User: A phenylalanine sits amid the hydrophobic face of a helix in my target, a DUF982 domain-containing protein from Mesorhizobium. How does my 88-residue minibinder engage it?

Target: MDAAQFRLPVRIQSAPGEPISEVYSAEQALDLLLAWPHHQGRVYEAALKACFAATVDVEAAEKAQQAFRAFARLSGILSRDMMPALPGAFGFRPHLPG

Starting binder: MERRRRRRYARLLRLLADMLNFWMRRFGLDPDEIMYEIRRIRETAKSPEEEYKAGLALFRRVLRRLRERMRELRRRRREAEEEEEEEA

Backbone model:
């Protein structure tokens, strides 16, 4: 039984043009954090501690996902989803390229 | 450059050891078991990178033990709940 799965994966991309990876669990997040070349700042430490706790206690998984997502954003590896606007939301219908 | 790298690895290993100590005590395990291995790693490692890799391997082994302990504690809690139901 896999403890500490995230309800929603955290999408990461190491650099523009690289493939997007999805992190589904605190164990995967912890492995990434331990391999990370820079171990600095409160956000890194908070993510490390939260993911560690979630690999021990599954009830901490939501907090770990949030902390790891914050780390990914600060580190510039959080993937941005490019989702089209909902069809009915166009009072100001944007011009689409192409 | 090597001195900065040595300090970063030492800081991370200290943080990991602190987290292991906290969780081992919380689960009723004796952290002295890992202190000997940490000391041995520091004495035998030939470089900061070797020390770091050996420390991570130890950390992953102890983390597995913590997960086993948590499962054991949850099993005991369920058994106690079943005994209470039988007394009713």
């Amino acid at each position: 039984m896999d403890a500490a799965q995230f309800r929603l994966p955290v999408r990461i991309q190491s650099a523009p043009g690289e493939p997007i990876s999805e992190v589904y669990s605190a164990e995967q997040a912890l492995d990434l954090l331990l391999a990370w070349p820079h171990h600095q700042g409160r956000v890194y430490e908070a993510a490390l501690k939260a993911c560690f706790a979630a690999t021990v206690d599954v009830e901490a998984a939501e907090k770990a996902q949030q902390a790891f997502r914050a780390f990914a954003r600060l580190s510039g590896i959080l993937s941005r989803d490019m989702m089209p606007a909902l069809p009915g939301a166009f009072g100001f219908r944007p011009h689409l390229p192409g | 450059m090597e001195r900065r790298r040595r300090r970063r690895y030492a800081r991370l290993l200290r943080l990991l050891a602190d987290m292991l100590n906290f969780w081992m005590r919380r689960f009723g395990l004796d952290p002295d078991e890992i202190m000997y291995e940490i000391r041995r790693i520091r004495e035998t490692a030939k470089s900061p990178e070797e020390e770091y890799k050996a420390g991570l391997a130890l950390f992953r082994r102890v983390l597995r033990r913590l997960r086993e302990r948590m499962r054991e504690l949850r099993r005991r809690r369920r058994e106690a709940e079943e005994e209470e139901e039988e007394e009713a």

Model: That residue is the target's F52, contacted by the binder's M19, L20 and W23 from helix 1, and F59 and L63 from helix 3. Nearby, binder arginines form salt bridges with the target's E27, D31, E45 and D57. All structures and binding changes here are computed, not measured.

User: What does L15I+M19W+L20V+F59Y do to the binder?

Model: It is predicted to weaken binding greatly, so the starting design remains the current lead. Originally, L15 touches the target's E45 and L48, while the other three surround its F52. Reshaping so much of this hydrophobic patch may spoil the fit, but the variant has no reliable pose to show how.

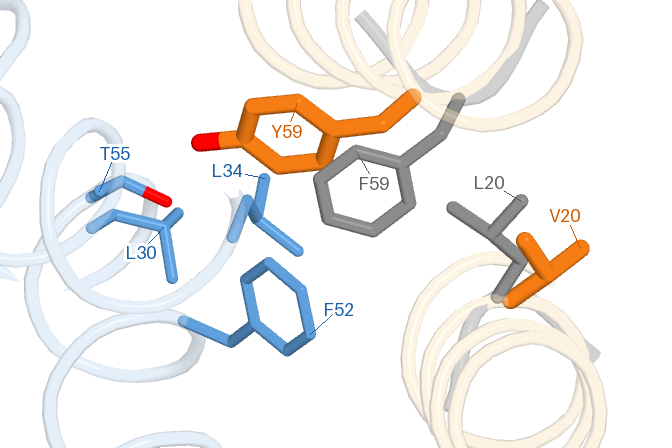
F59Y and L20V near the target's L30, L34, F52 and T55, with old side chains gray, new ones orange and target residues blue. These views use one predicted model apiece and draw its polar contacts as dashes; the description keeps to bonds found in a majority of the models.

User: And R8H+L15F+L56Y+L66F?

Model: This set is predicted to be deleterious. In the current lead, R8 grazes the target's P37–H39 loop, and the three leucines meet its L48, L34 and V56. Aromatic rings may be too bulky there, though the new placement is uncertain.

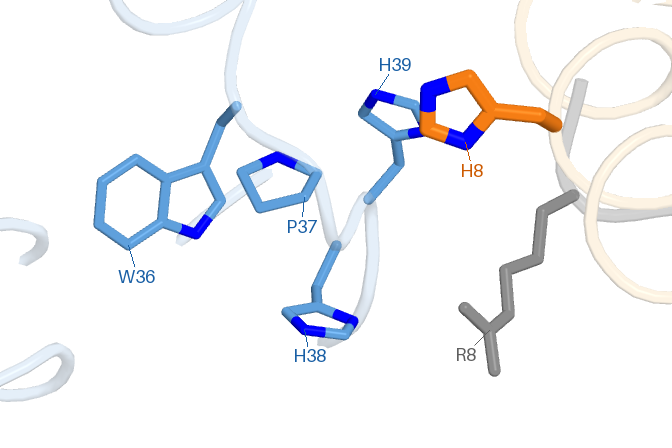
R8H, overlaid on the earlier pose, beside the target's W36, P37, H38 and H39.

User: What about L12V alone?

Model: L12V is predicted to strengthen binding greatly and becomes the current lead. Leucine lies against the target's H39, whereas valine contacts its Y44. The binder's R8 also gains the target's Q40, while L63 leaves F52. The shorter, branched side chain probably lets helix 1 settle better beside the loop.

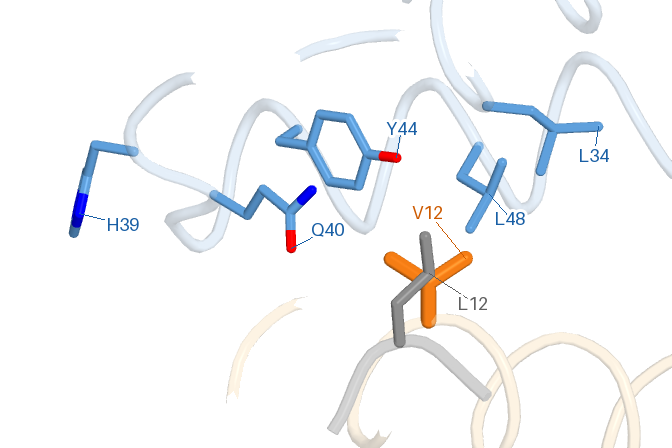
L12V among the target's L34, H39, Q40, Y44 and L48.

User: How does L15I+L20M+R60N+L63A compare?

Model: The combination is predicted to weaken binding. I15 adds the target's K49, but M20 loses F52, N60 gives up a faint contact with D31, and A63 trades T55 for a light touch on F52. The losses may outweigh the gain, though no mutation is isolated.

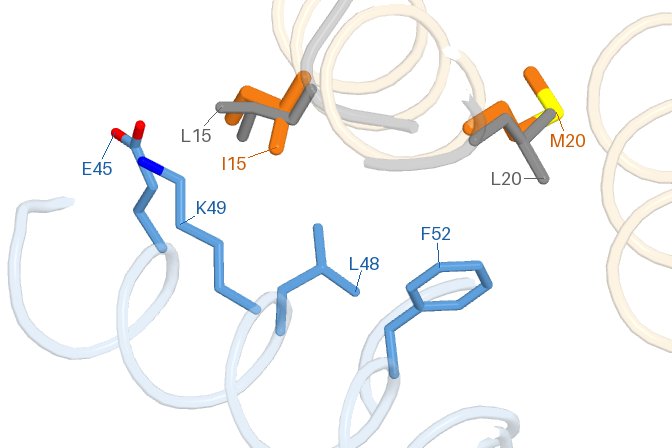
L15I and L20M near the target's E45, L48, K49 and F52.

User: Suppose the mutations are W23H+T44E.

Model: They are predicted to be strongly deleterious. The binder's W23 spans the target's F52, A53, V56 and D57; the smaller, more polar histidine no longer reaches D57. Position 44, in binder helix 2, makes no lasting contact either way, so the lost tryptophan is the likelier cause.

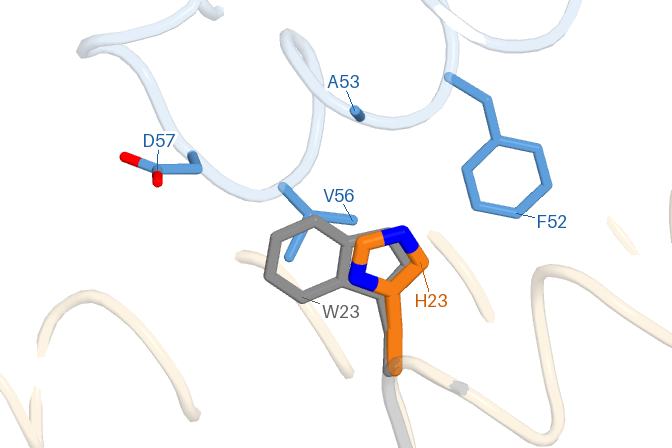
W23H against the target's F52, A53, V56 and D57.

User: What happens with R8A+M19E+W23F+E82P?

Model: Binding is predicted to weaken. On the target, A8 touches H39 instead of Q40, E19 drops L48, and F23 drops D57. The binder's P82 lies in a loop off the interface. Its unchanged F59 also loses the target's L30, L34 and F52, suggesting looser hydrophobic packing.

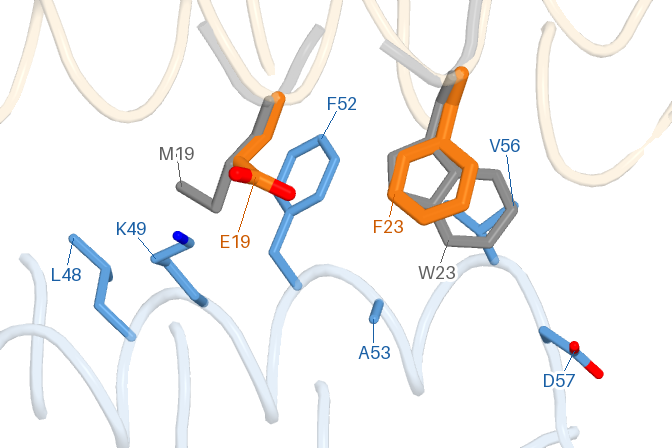
W23F and M19E beside the target's L48, K49, F52, A53, V56 and D57.

User: And W23Y by itself?

Model: That is predicted to be deleterious. Tyrosine keeps the target's F52, A53 and V56 but misses D57, as histidine and phenylalanine do, and the binder's L66 loses V56. This single mutation suggests that the patch suits tryptophan's broad double ring.

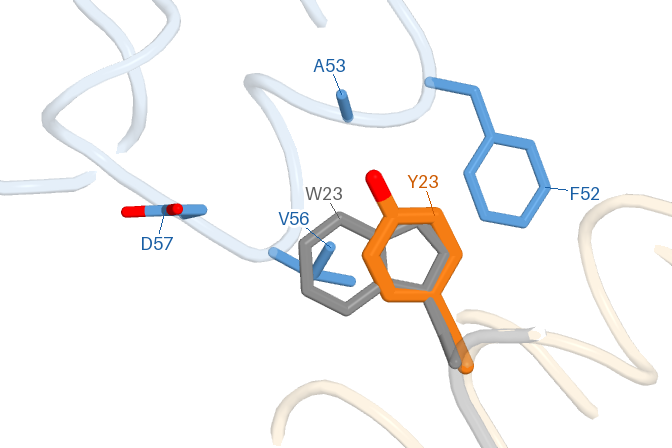
W23Y beside the target's F52, A53, V56 and D57.

User: What does L20K+R74V give?

Model: The pair is predicted to weaken binding sharply, with no dependable pose. In the current lead, L20 rests against the target's F52, and R74 just brushes its V58. Burying a lysine's charge in that hydrophobic patch could be costly, but the mutations cannot be separated.

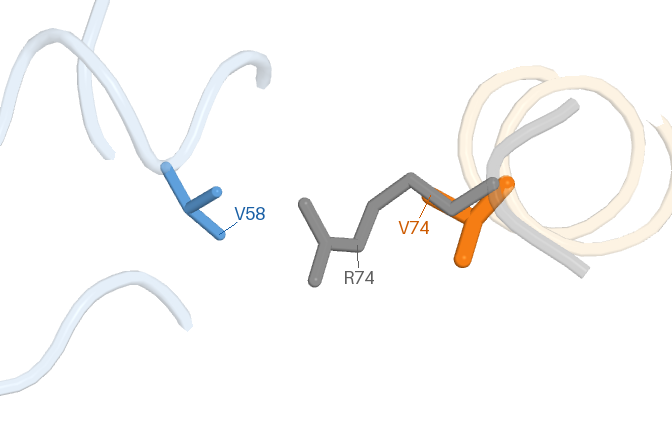
R74V, overlaid on the earlier pose, near the target's V58.

User: How about R8K+L15Y?

Model: These are predicted to be highly deleterious. K8 only skims the target's Q40, where arginine makes firmer contact. Y15 keeps the target's E45 and L48 and adds K49, and the binder's L63 regains F52. The contacts do not explain so large a drop.

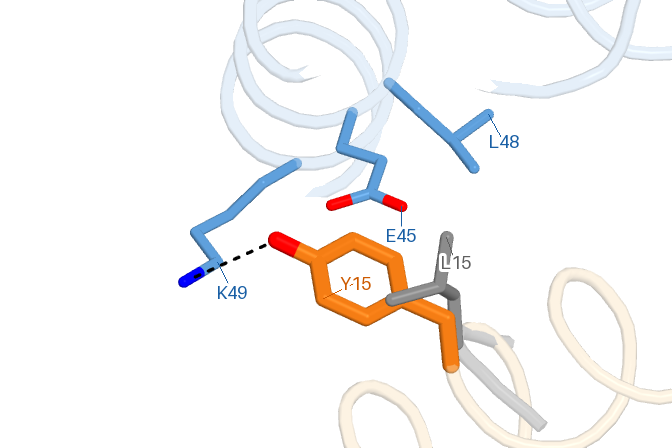
L15Y alongside the target's E45, L48 and K49.

User: What follows from R60M+L66H?

Model: Binding is predicted to weaken substantially, and the pose becomes uncertain. R60M removes a positive charge near the target's D31, while L66H puts a polar ring where leucine meets its V56. Either could be a chemical mismatch.

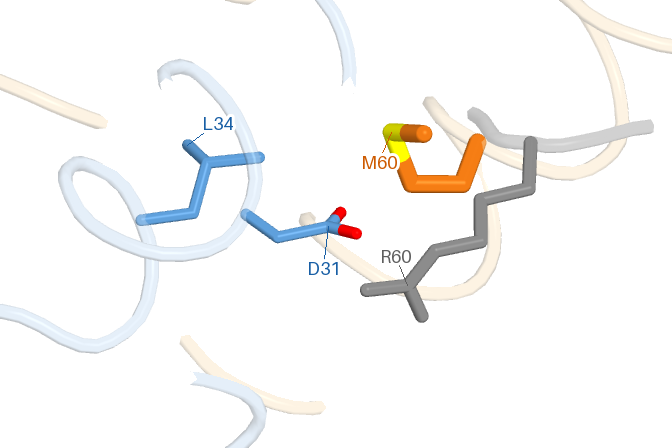
R60M near the target's D31 and L34.

User: What about the binder's own position 52, with Y52Q?

Model: Y52Q is predicted to be strongly deleterious, leaving no trustworthy pose. The tyrosine hydrogen-bonds to the backbone of the target's L34. Glutamine can donate hydrogen bonds too, but it is shorter and more flexible, so it probably cannot hold that anchor.

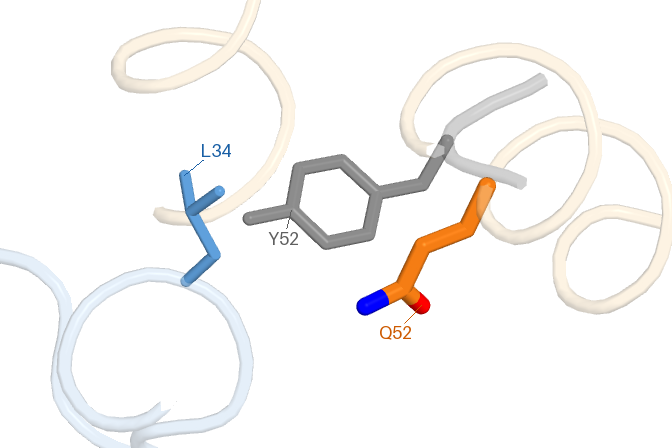
Y52Q next to the target's L34.

User: How does M19I+L20H fare?

Model: It is predicted to weaken binding. I19 still meets the target's L48, K49 and F52, and H20 still meets F52. Elsewhere, the binder's L63 gains F52, but R11 loses its salt bridge to the target's E45, and F59 loses L30 and L34. The new shapes may shift the surrounding packing.

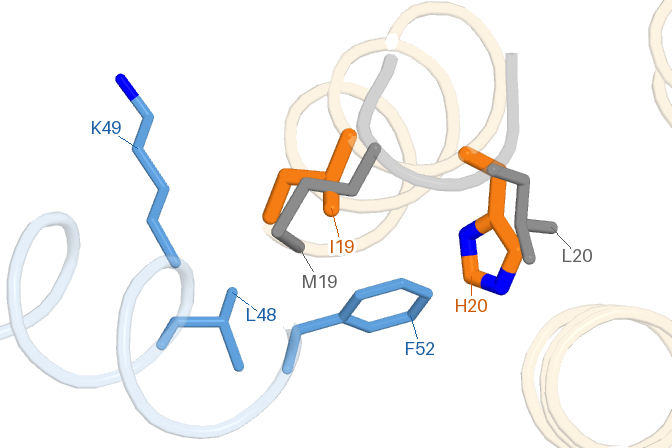
M19I and L20H against the target's L48, K49 and F52.

User: And L16F+M19D+L66Y+R71Q?

Model: This variant is predicted to be severely deleterious. In the current lead, L16 touches the target's L34 and F52, M19 its L48, K49 and F52, and L66 its V56, while R71 grazes M1. Larger rings and a short, charged aspartate may fit poorly, but there is no reliable pose to confirm it.

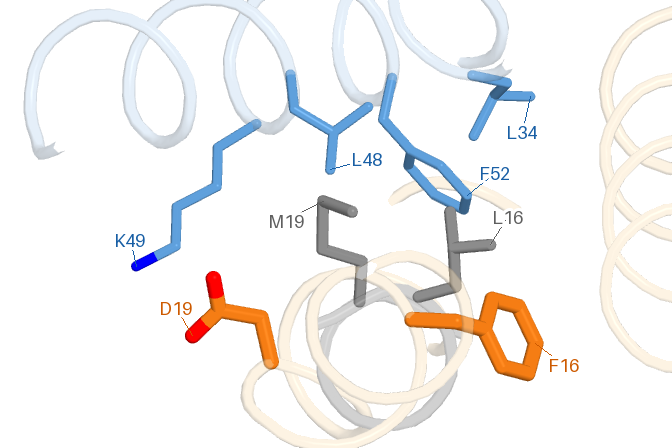
M19D and L16F, overlaid on the earlier pose, near the target's L34, L48, K49 and F52.

User: What does V12T change?

Model: It is predicted to weaken binding. Threonine leaves the target's Y44 to touch and hydrogen-bond with H39. The binder's L16 gains the target's L48, while L66 loses V56. Since threonine and valine are similar in shape, this spot seems to prefer nonpolar contact to a hydrogen bond.

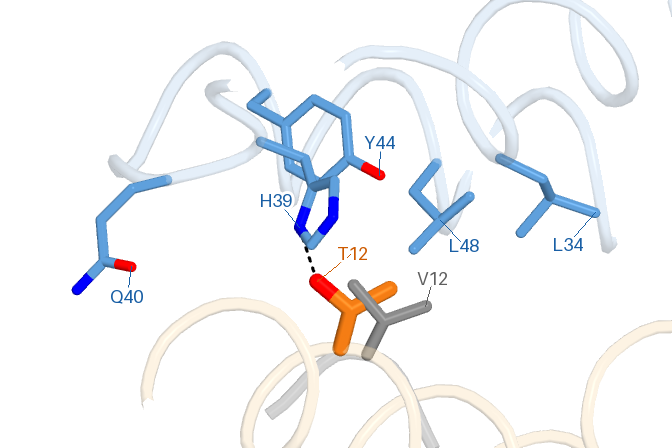
V12T among the target's L34, H39, Q40, Y44 and L48.

User: What about R8K+M70Q?

Model: Together they are predicted to be deleterious. K8 gives up the target's Q40 and only brushes H39; Q70 gives up D57 and only brushes V56. The binder's L15 and L63 also lose the target's L48 and T55, respectively, suggesting a generally looser fit.

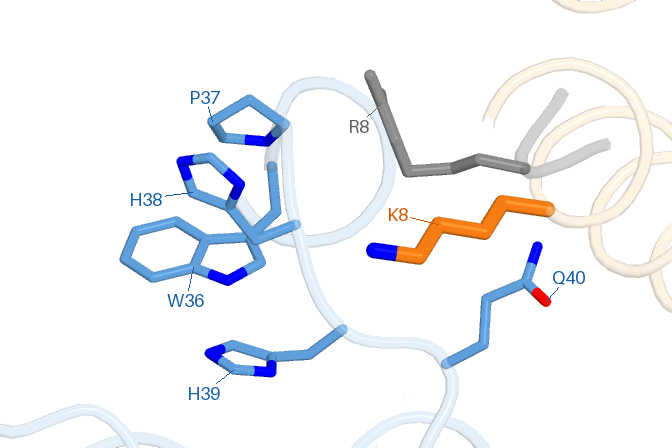
R8K beside the target's W36, P37, H38, H39 and Q40.

User: And R11N+L15I?

Model: The pair is predicted to be beneficial and joins L12V in the current lead. N11 replaces a salt bridge to the target's E45 with hydrogen bonds to both Q40 and E45. I15 keeps the target's E45 and L48 and adds K49, although the binder's M19 loses L48. A compact amide may suit this polar edge, but the credit is shared.

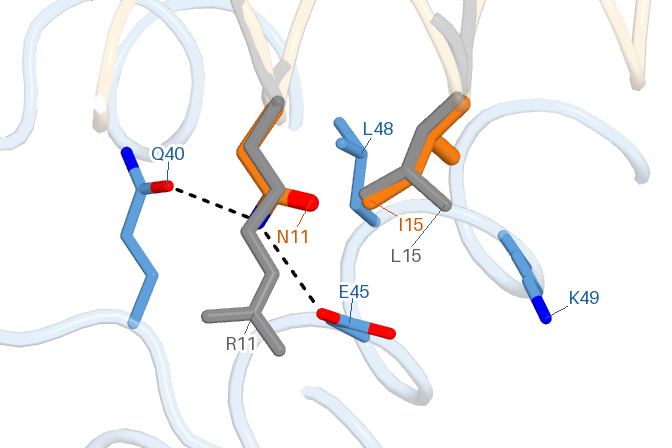
L15I and R11N near the target's Q40, E45, L48 and K49.

User: How does M19E+L63A+R74K+E82P do?

Model: It is predicted to strengthen binding, and all four mutations enter the current lead. E19 keeps the target's K49 and F52, possibly complementing the lysine's charge, though no salt bridge appears. A63 moves from T55 to F52. K74 keeps arginine's salt bridge to the target's D57 and adds one to E59, while P82 stays off the interface.

Elsewhere, the binder's V12 and L16 gain the target's L48 and R67 gains V56, while L16 loses L34, W23 loses F52 and F27 loses V56. M19E, L63A and E82P also occur in unfavorable variants, so context may matter.

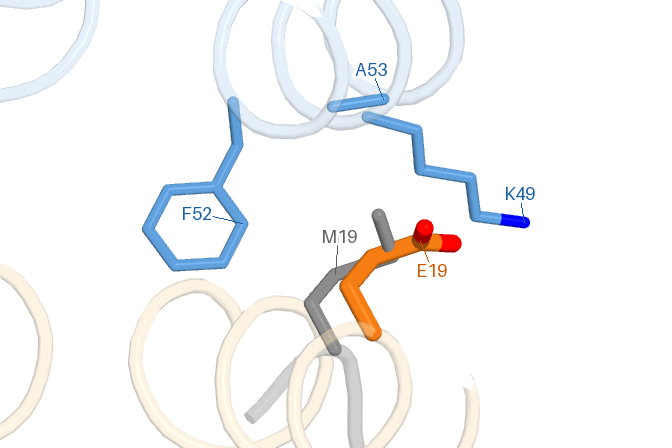
M19E beside the target's K49, F52 and A53.

User: What is the effect of R8Y+L16F+F59A+R67L?

Model: It is predicted to weaken binding drastically, with no well-defined pose. In the current lead, R8 contacts the target's P37 and Q40, L16 its L48 and F52, and R67 its A3, T55 and V56; F59 only grazes F52. Crowding at 16 or losing the arginines' reach could contribute.

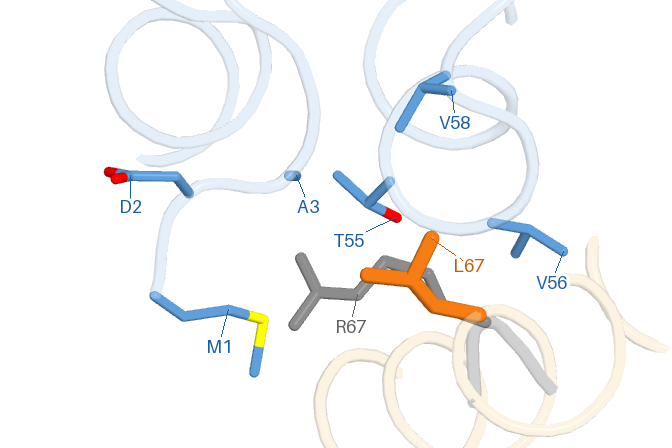
R67L, overlaid on the earlier pose, near the target's M1, D2, A3, T55, V56 and V58.

User: And V12A+R60Q?

Model: This is predicted to be strongly deleterious. Valine sits against the target's Y44 and L48, which alanine scarcely reaches. R60, now salt-bridged to the target's E27 and D31 and touching L34, becomes a glutamine that just grazes D31. The binder's R8 and N11 also lose the target's Q40. Both underfilling and lost charge pairing plausibly hurt.

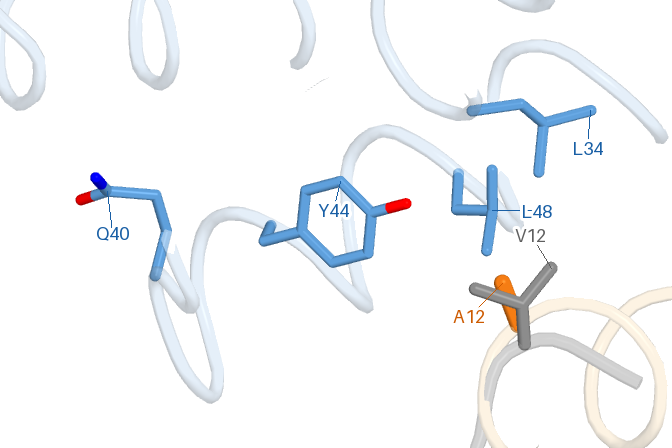
V12A among the target's L34, Q40, Y44 and L48.

User: Which design is best overall?

Model: The current lead, carrying R11N+L12V+L15I+M19E+L63A+R74K+E82P, is predicted to bind far more strongly than the starting design, with a confidently modelled interface.

Final binder: MERRRRRRYANVLRILADELNFWMRRFGLDPDEIMYEIRRIRETAKSPEEEYKAGLALFRRVARRLRERMRELKRRRREAEPEEEEEA

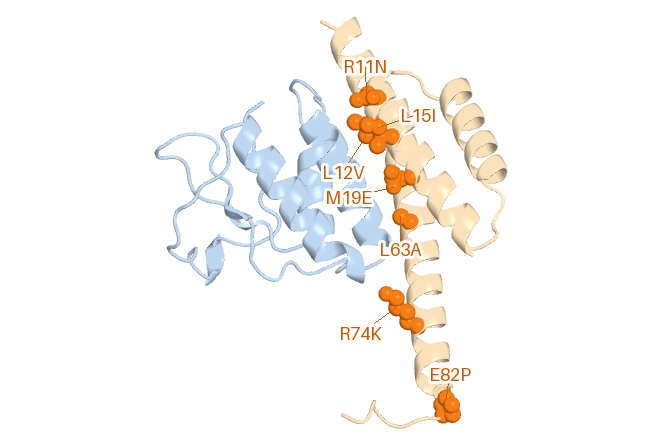
The final complex, with the target pale blue, the binder pale orange and side chains that differ from the start as orange spheres.

User: So what does this target want from a binder?

Model: The predictions favor a hydrophobic center with polar edges. Single mutations give the clearest evidence: valine at binder position 12 against the target's Y44, tryptophan at 23 across its A53, V56 and D57, and tyrosine at 52 to hydrogen-bond with the backbone of its L34.

Combined mutations suggest the rest. The binder's I15, L16, L20 and A63 cover the target's L48 and F52, while L56 and L66 meet its L34 and V56. At the edges, the predictions favor binder R8 and N11 near the target's Q40 and E45, E19 beside its K49, and positive charges at 60 and 74 facing its E27/D31 and D57/E59 pairs.

They disfavor leucine or threonine at binder position 12, a smaller ring at 23 and glutamine at 52. Less certainly, they argue against alanine at 12, aromatics at 15, 16 or 66, polar residues at 20, and removing the charge at 60.